The target is an HPT domain containing protein from Vibrio.

Target sequence: MIDVDKLSETFDGDDEVVTMILSLYLDENSDIGDKLVGLHQQSNLGELYSLAHTLSGTLSNLCEEETSSLLKTVELDANSGKQSDKAIIDEINVNLSKIEEQITLYLS

Starting nanobody, numbered sequentially rather than by an antibody scheme: QLQLVESGGGLVQAGGSMRLSCAASGSIEKAFLGWHRQAPGKQRELVAAIFDDLTSYDDSVKGRFTISRDNTKNTVYLQMNSLKVEDTAVYYCARFDAATLTWGYWGQGTQVTVSS

Folding the sequences together gives this model.
Amino acid sequence: MIDVDKLSETFDGDDEVVTMILSLYLDENSDIGDKLVGLHQQSNLGELYSLAHTLSGTLSNLCEEETSSLLKTVELDANSGKQSDKAIIDEINVNLSKIEEQITLYLS
Amino acid sequence: QLQLVESGGGLVQAGGSMRLSCAASGSIEKAFLGWHRQAPGKQRELVAAIFDDLTSYDDSVKGRFTISRDNTKNTVYLQMNSLKVEDTAVYYCARFDAATLTWGYWGQGTQVTVSS
Repeated sequence: MIDVDKLSETFDGDDEVVTMILSLYLDENSDIGDKLVGLHQQSNLGELYSLAHTLSGTLSNLCEEETSSLLKTVELDANSGKQSDKAIIDEINVNLSKIEEQITLYLS
Repeated sequence: QLQLVESGGGLVQAGGSMRLSCAASGSIEKAFLGWHRQAPGKQRELVAAIFDDLTSYDDSVKGRFTISRDNTKNTVYLQMNSLKVEDTAVYYCARFDAATLTWGYWGQGTQVTVSS
């Protein structure tokens, strides 16, 4: 889950800018969970590495650490040529849905 | 590679008006864009921002400045009315980078000088 208080502090309490940032995230990442699952199913380690690397960084910048850390595990597995366990992919996908719900609630 | 070029700055008397333009080399549709300014001896500050239908303004410019855009011209504007000497600064157009969550793309800036 995003630490919204910490994110707001990062942007000097500018709730309008935080709203724009979270809106931009949804606009660019609304299907990202399905993409992650698909890349894992195909054993496409090259693209899985790239997605995990980028999304882990994005979530960390949104002050989200739990899912960001799971994505780092997927990134490291893919970089070493290892397929991550499906269980970790499923957990990340559930968490991404919860993050999207959190953001949608804040934008409502 | 996105490029941003500001224009429209110059010298204006206090109480006057000026419009800044920022031309982008690519589409600005769904872009999160902002105008920043840096006064002499001060840190750069966000003045106005726009994403989709959402706008944000610094308290010091609310009611005087308006951010807008024309997606067909890939251009964002800052209309500045009722200018004050304290609005004197270099004004920068910037685009927010979703991957890094920072203002990752900047123009070279345009000088606005407000004389009393």

All structures and outcomes here are computed predictions, plausible but not confirmed by experiment.

## Design 1: position 30

What does glutamate in place of Lys30 do in the nanobody's CDR1?

Prediction: This design is expected to be a weaker binder than the starting nanobody, which remains the working design. Lys30 grazes the target's Leu24 and Asp27, whereas glutamate makes no lasting contact, perhaps because Asp27 repels it. The binder's Ala49 also loses its packing against target Met20, as does Ser56 against target Glu16.

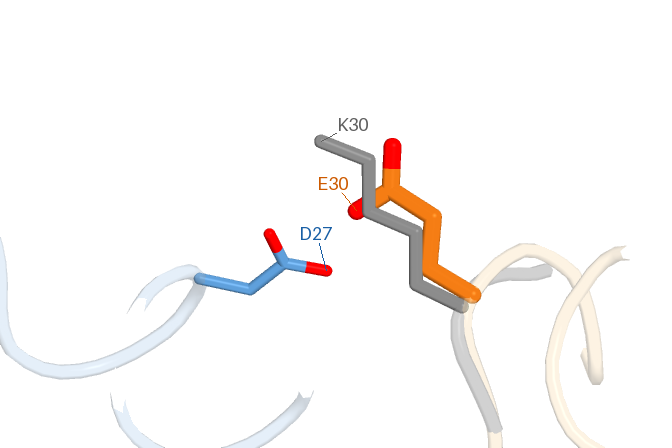
Glutamate (orange) in place of Lys30 (gray), with the target's Asp27 in blue. Each close-up shows one of several predicted models, with close polar atoms joined by dashes; some don't hold up in repeat predictions, and the text doesn't count them.

## Design 2: position 30

How does arginine in place of Lys30 compare?

Prediction: It is expected to bind about as well as the working design, so lysine stays. Arginine keeps the positive charge and the same faint contact with the target's Leu24 and Asp27.

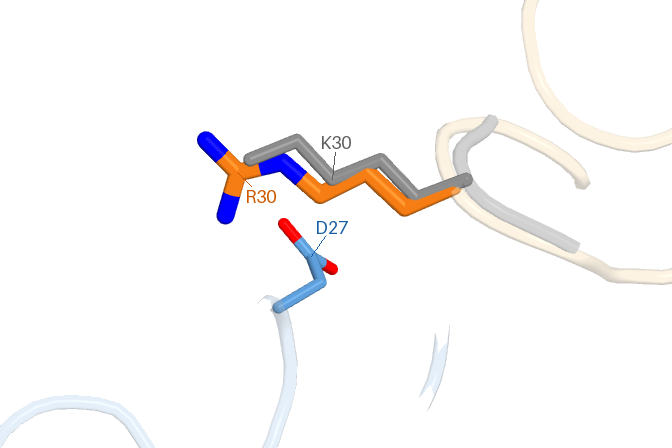
Arginine in place of Lys30, with target Asp27.

## Design 3: position 101

In CDR3, what follows from aspartate in place of Leu101?

Prediction: A much weaker binder is expected, and the edit is dropped. Leucine rests against the target's Asn61 and Leu62, but with aspartate the nanobody has no reliable placement on the target. The likely cost is stripping water from a charged group to set it against a partly hydrophobic surface.

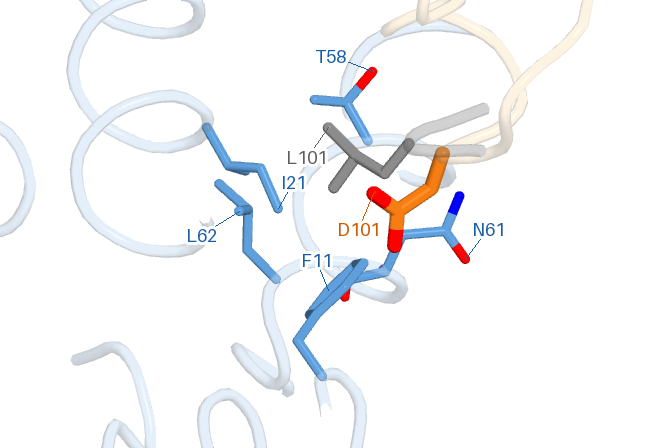
Aspartate in place of Leu101, overlaid on the working design's pose, with target Phe11, Ile21, Thr58, Asn61 and Leu62.

## Design 4: position 96

What happens with tyrosine in place of Phe96, also in CDR3?

Prediction: The design is expected to be a far weaker binder, so phenylalanine stays. Its ring lies against the target's Phe11 and Ile21, and with tyrosine the arrangement of the complex becomes uncertain. Tyrosine adds only a hydroxyl, which suggests that this hydrophobic patch lacks either the room or a hydrogen-bond partner for it.

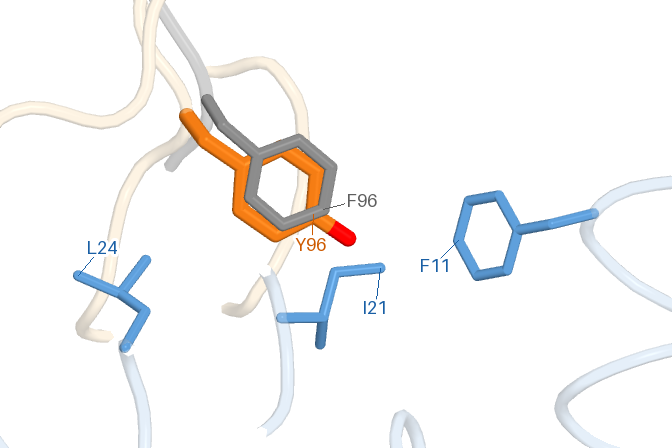
Tyrosine in place of Phe96, with target Phe11, Ile21 and Leu24.

## Design 5: position 98

How does CDR3 respond to tyrosine in place of Ala98?

Prediction: This is expected to be a much weaker binder, and alanine is kept. Its methyl group touches the target's Leu24, while the tyrosine version finds no dependable binding position. A large ring may simply not fit where the loop comes so close to the target's helix.

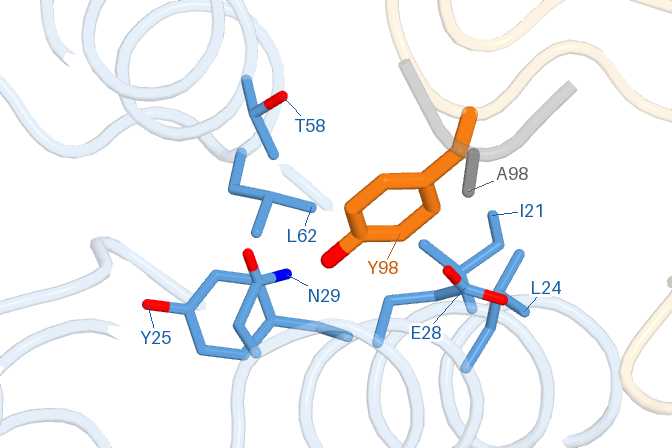
Tyrosine in place of Ala98, with target residues including Leu24, Tyr25 and Glu28.

## Design 6: position 101

What about a positive charge, with lysine in place of Leu101?

Prediction: The nanobody is expected to be a far weaker binder, and the edit is discarded. Leucine's contacts with target Asn61 and Leu62 give way to a complex that cannot be modelled with confidence. Since both signs of charge fare badly, the site probably prefers a nonpolar side chain.

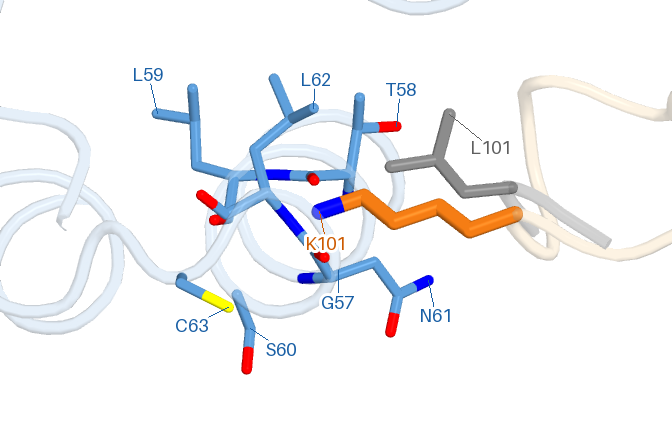
Lysine in place of Leu101, overlaid on the working design's pose, with target residues Gly57 through Cys63.

## Design 7: position 99

What is the effect of leucine in place of Ala99 in CDR3?

Prediction: Binding is expected to be about the same, and alanine stays. Both residues hydrogen-bond to the target's Thr58 through their backbone, so that bond survives the change of side chain. Leucine also reaches target Thr54, but the extra contact brings no clear gain.

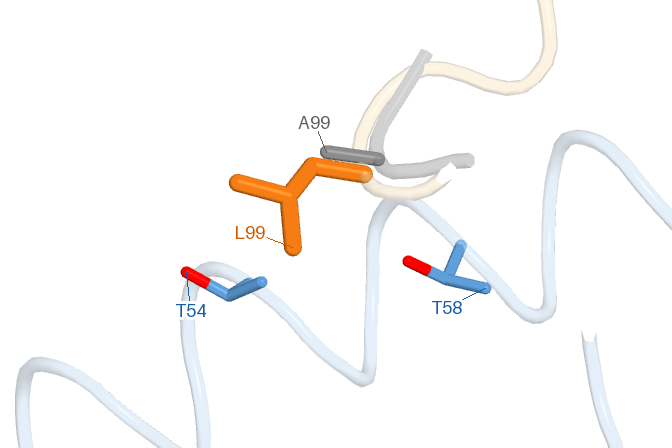
Leucine in place of Ala99, with target Thr54 and Thr58.

## Design 8: position 49

In CDR2, how does aspartate in place of Ala49 fare?

Prediction: It is expected to make a much weaker binder and is not carried forward. Alanine sits against the target's Met20, and with aspartate no trustworthy complex emerges. A carboxylate is larger than a methyl group and needs water or polar partners, which a methionine side chain is unlikely to replace.

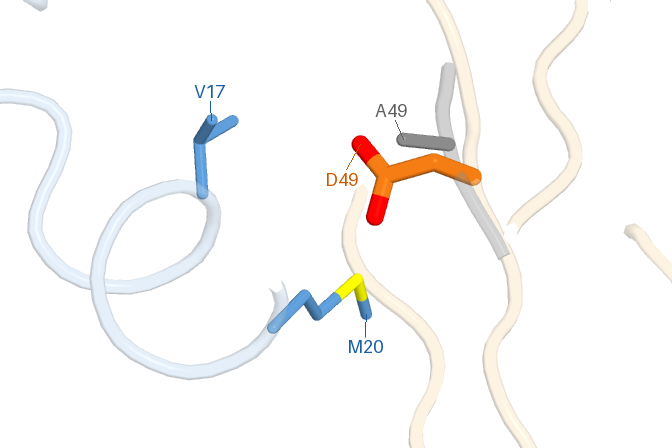
Aspartate in place of Ala49, with target Val17 and Met20.

## Design 9: position 98

What comes of aspartate in place of Ala98?

Prediction: A far weaker binder is expected, so the working design is unchanged. Alanine meets the target's Leu24, whereas aspartate leaves the nanobody's position unresolved. Its charge would lie beside that hydrophobic leucine and near the target's acidic Glu28. Given the tyrosine result, crowding may contribute too.

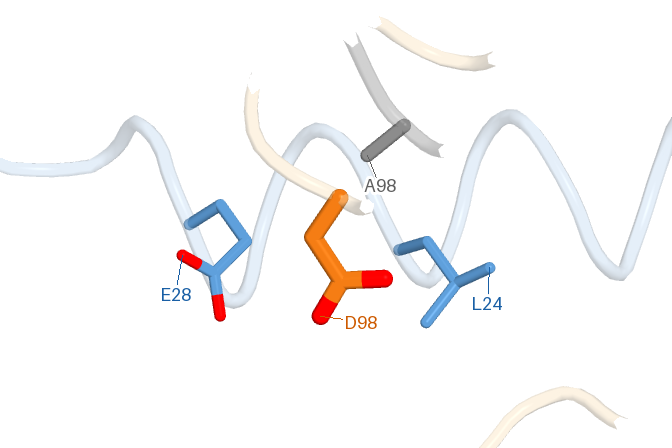
Aspartate in place of Ala98, with target Leu24 and Glu28.

## Design 10: position 32

Back in CDR1, what does leucine in place of Phe32 do?

Prediction: This design is expected to be a stronger binder, and it becomes the working design. Phenylalanine contacts the target's Met20, Ile21 and Leu24, while leucine here keeps only Met20. The contacts alone therefore do not explain the gain. Possibly a smaller hydrophobic side chain lets the surrounding interface settle more comfortably.

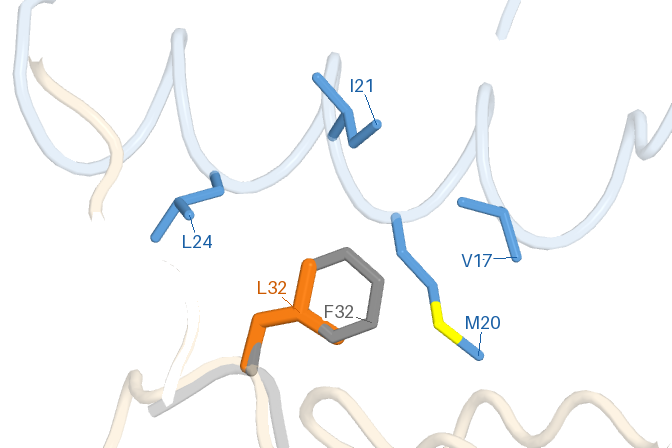
Leucine in place of Phe32, with target Val17, Met20, Ile21 and Leu24.

## Design 11: position 96

With Leu32 now in the binder, how does histidine in place of Phe96 fare?

Prediction: The result is expected to be a much weaker binder, and Phe96 is retained. In the working design it leans on the target's Ile21, but the histidine version cannot be placed reliably. Histidine, like tyrosine, is aromatic but more polar than phenylalanine, so a ring alone seems not to be enough.

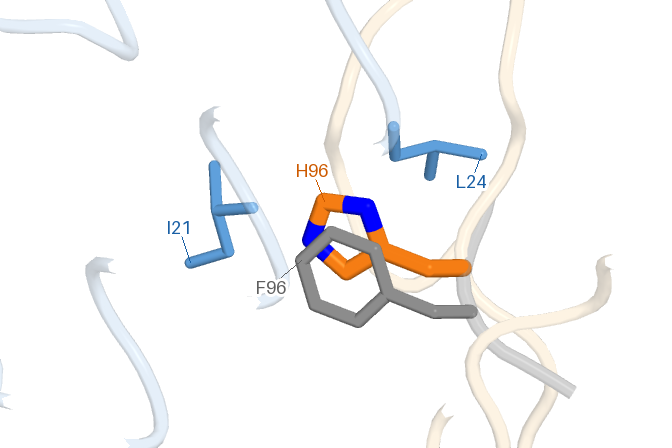
Histidine in place of Phe96, with target Ile21 and Leu24.

## Design 12: position 99

What changes with isoleucine in place of Ala99?

Prediction: Little changes in expected binding, and alanine stays. Isoleucine adds contact with the target's Thr54, and its backbone hydrogen bond goes to target Asn61 instead of Thr58. Elsewhere, the binder's Ser56 loses a hydrogen bond to target Asp14. These gains and losses may offset one another.

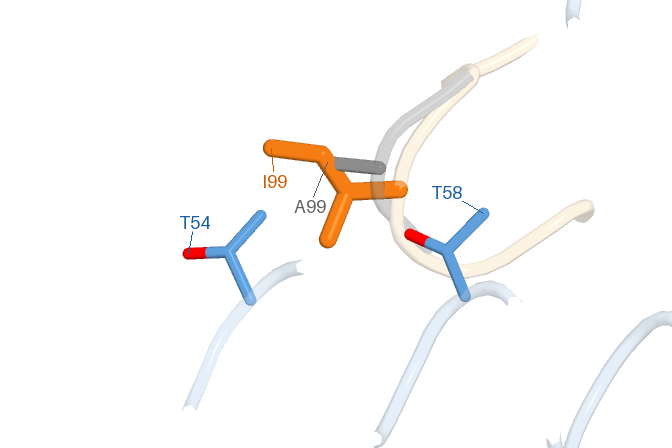
Isoleucine in place of Ala99, with target Thr54 and Thr58.

## Design 13: position 50

How does valine in place of Ile50, in CDR2, affect the nanobody?

Prediction: It is expected to be a comparable binder, so Ile50 remains. Either side chain only brushes the target's Met20, which is probably why removing one carbon matters so little.

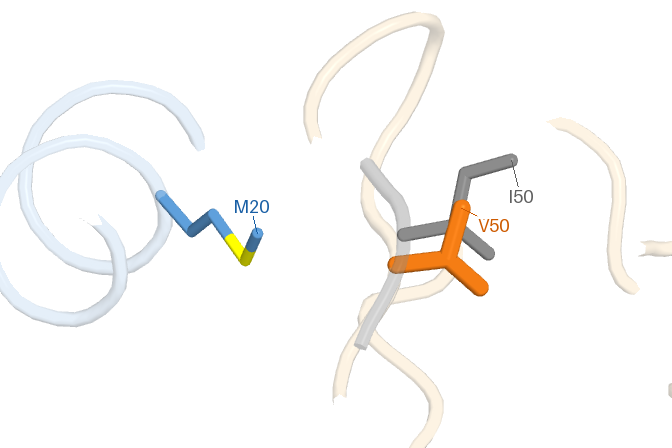
Valine in place of Ile50, with target Met20.

## Design 14: position 101

What happens with valine in place of Leu101?

Prediction: A much stronger binder is expected, and Val101 joins Leu32 in the working design. Valine keeps leucine's contacts with the target's Asn61 and Leu62 and adds Phe11 and Thr58. The binder's Phe96 also gains contact with target Leu24.

Valine is shorter than leucine yet touches more of the target. A plausible reading is that its compact, nonpolar shape lets CDR3 sit more snugly against the helices.

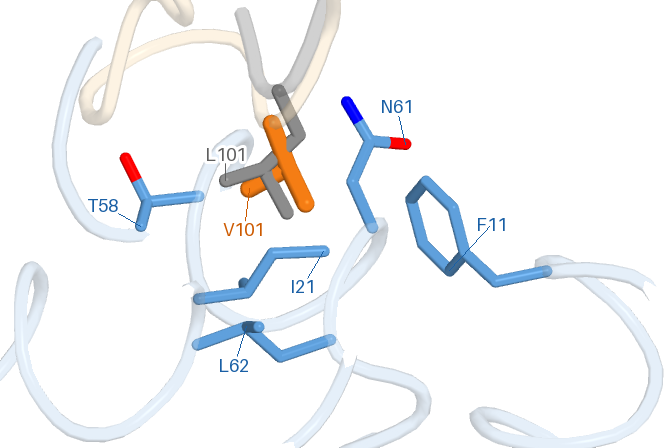
Valine in place of Leu101, with target Phe11, Ile21, Thr58, Asn61 and Leu62.

## Design 15: position 55

What follows from leucine in place of Thr55 in CDR2?

Prediction: Expected binding is essentially unchanged, and threonine is kept. Both residues make only glancing contact with the target's Glu16 and Met20, so the larger hydrophobic group seems to have little to work with. The binder's Leu32 picks up target Leu24, without evident benefit.

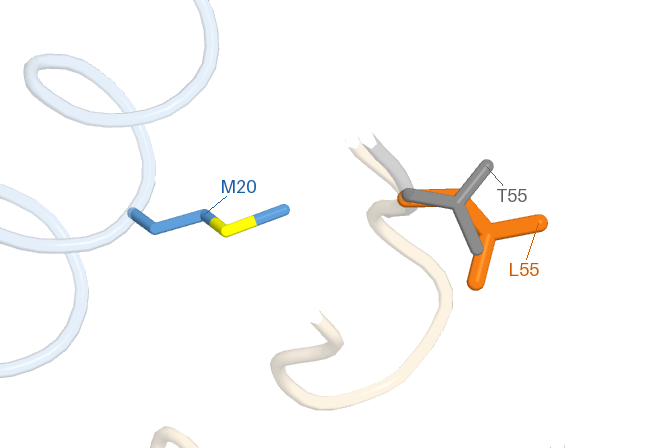
Leucine in place of Thr55, with target Met20.

## Design 16: position 56

One residue along, what does histidine in place of Ser56 do?

Prediction: This is expected to be about as strong a binder as the working design, which keeps serine. Ser56 lies against the target's Glu16 and hydrogen-bonds to both it and Asp14. Histidine spreads over target Asp14, Glu16 and Val17 but holds only the bond to Glu16. Broader contact may make up for the lost hydrogen bond.

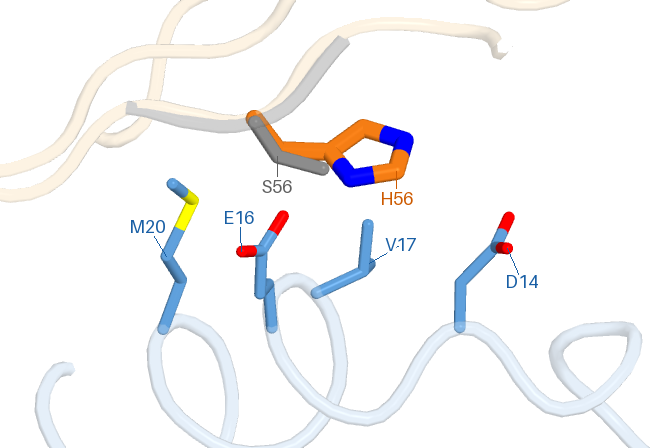
Histidine in place of Ser56, with target Asp14, Glu16, Val17 and Met20.

## Design 17: position 51

How does CDR2 respond to tyrosine in place of Phe51?

Prediction: A binder of similar strength is expected, and Phe51 stays. Both rings cover the target's Met20, Ser23 and Leu24, and tyrosine adds a hydrogen bond to target Asp27. Such a bond may gain little because both partners could otherwise bond to water. Still, the hydroxyl that is so costly at binder position 96 is tolerated here.

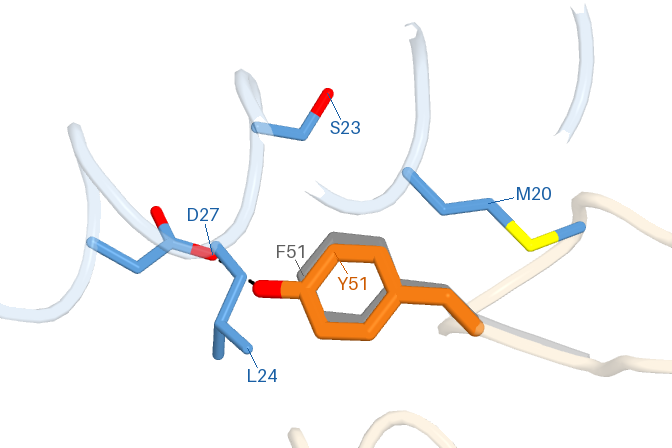
Tyrosine in place of Phe51, with target Met20, Ser23, Leu24 and Asp27.

## Design 18: position 96

What is the effect of isoleucine in place of Phe96?

Prediction: The design is expected to be a weaker binder, and the edit is dropped. Phenylalanine spans the target's Phe11, Ile21 and Leu24, while isoleucine reaches only Leu24. The binder's Val101 also trades contact with target Thr58 for Ile21. Unlike the more polar rings, isoleucine preserves a defined complex, which suggests that it has suitable chemistry but lacks phenylalanine's reach.

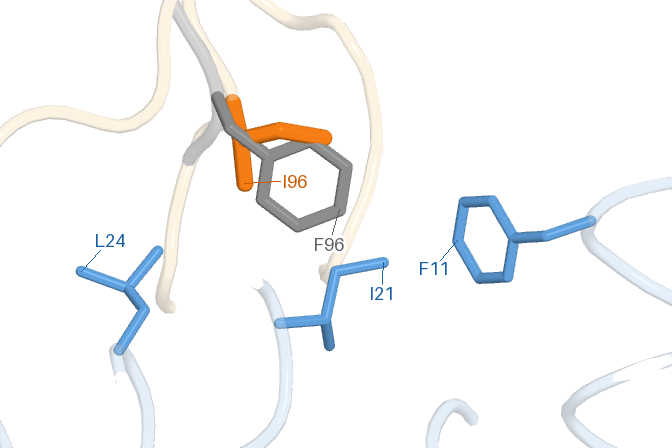
Isoleucine in place of Phe96, with target Phe11, Ile21 and Leu24.

## What this target wants

The best design overall carries leucine in place of Phe32 and valine in place of Leu101. It is expected to be a much stronger binder than the starting nanobody, and its interface is modelled with confidence.

Final sequence: QLQLVESGGGLVQAGGSMRLSCAASGSIEKALLGWHRQAPGKQRELVAAIFDDLTSYDDSVKGRFTISRDNTKNTVYLQMNSLKVEDTAVYYCARFDAATVTWGYWGQGTQVTVSS

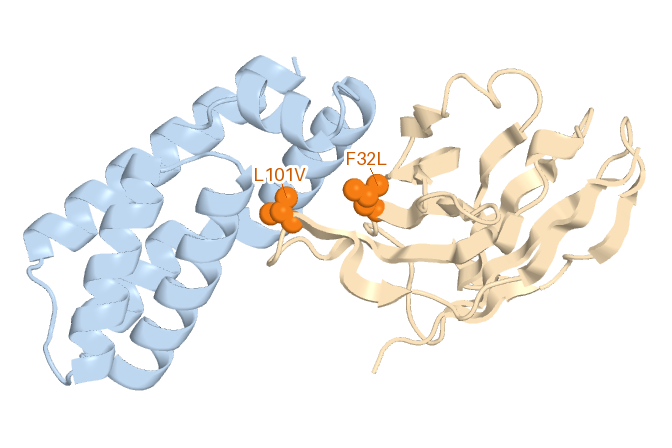
The final complex, with the target in pale blue, the binder in pale orange and the edited side chains, Leu32 and Val101, as orange spheres.

The predictions favor a close, nonpolar fit over the target's Phe11, Met20, Ile21, Leu24 and Leu62. In the binder's CDR3, this means phenylalanine at 96, a small alanine at 98 and a compact valine at 101. The backbone at 99 and 100 adds hydrogen bonds to target Thr58 and Asn61.

Around the target's Met20, the favored binder has leucine at 32, alanine at 49 and an aromatic ring at 51, either phenylalanine or tyrosine. The binder's Leu54 also contacts Met20, though no alternative is tested. At 56, serine or histidine supplies a hydrogen bond to target Glu16. The edits tried at binder positions 50, 55 and 99 make little difference.

The predictions argue against aspartate at 49 or 98, a bulky ring at 98, either charge at 101, and a more polar ring or shorter side chain at 96. At 30, near the target's Asp27, they prefer lysine or arginine to glutamate. Extra contacts alone do not ensure stronger predicted binding: both edits carried forward exchange a hydrophobic side chain for a smaller one, which suggests that fit counts for more than bulk on this surface.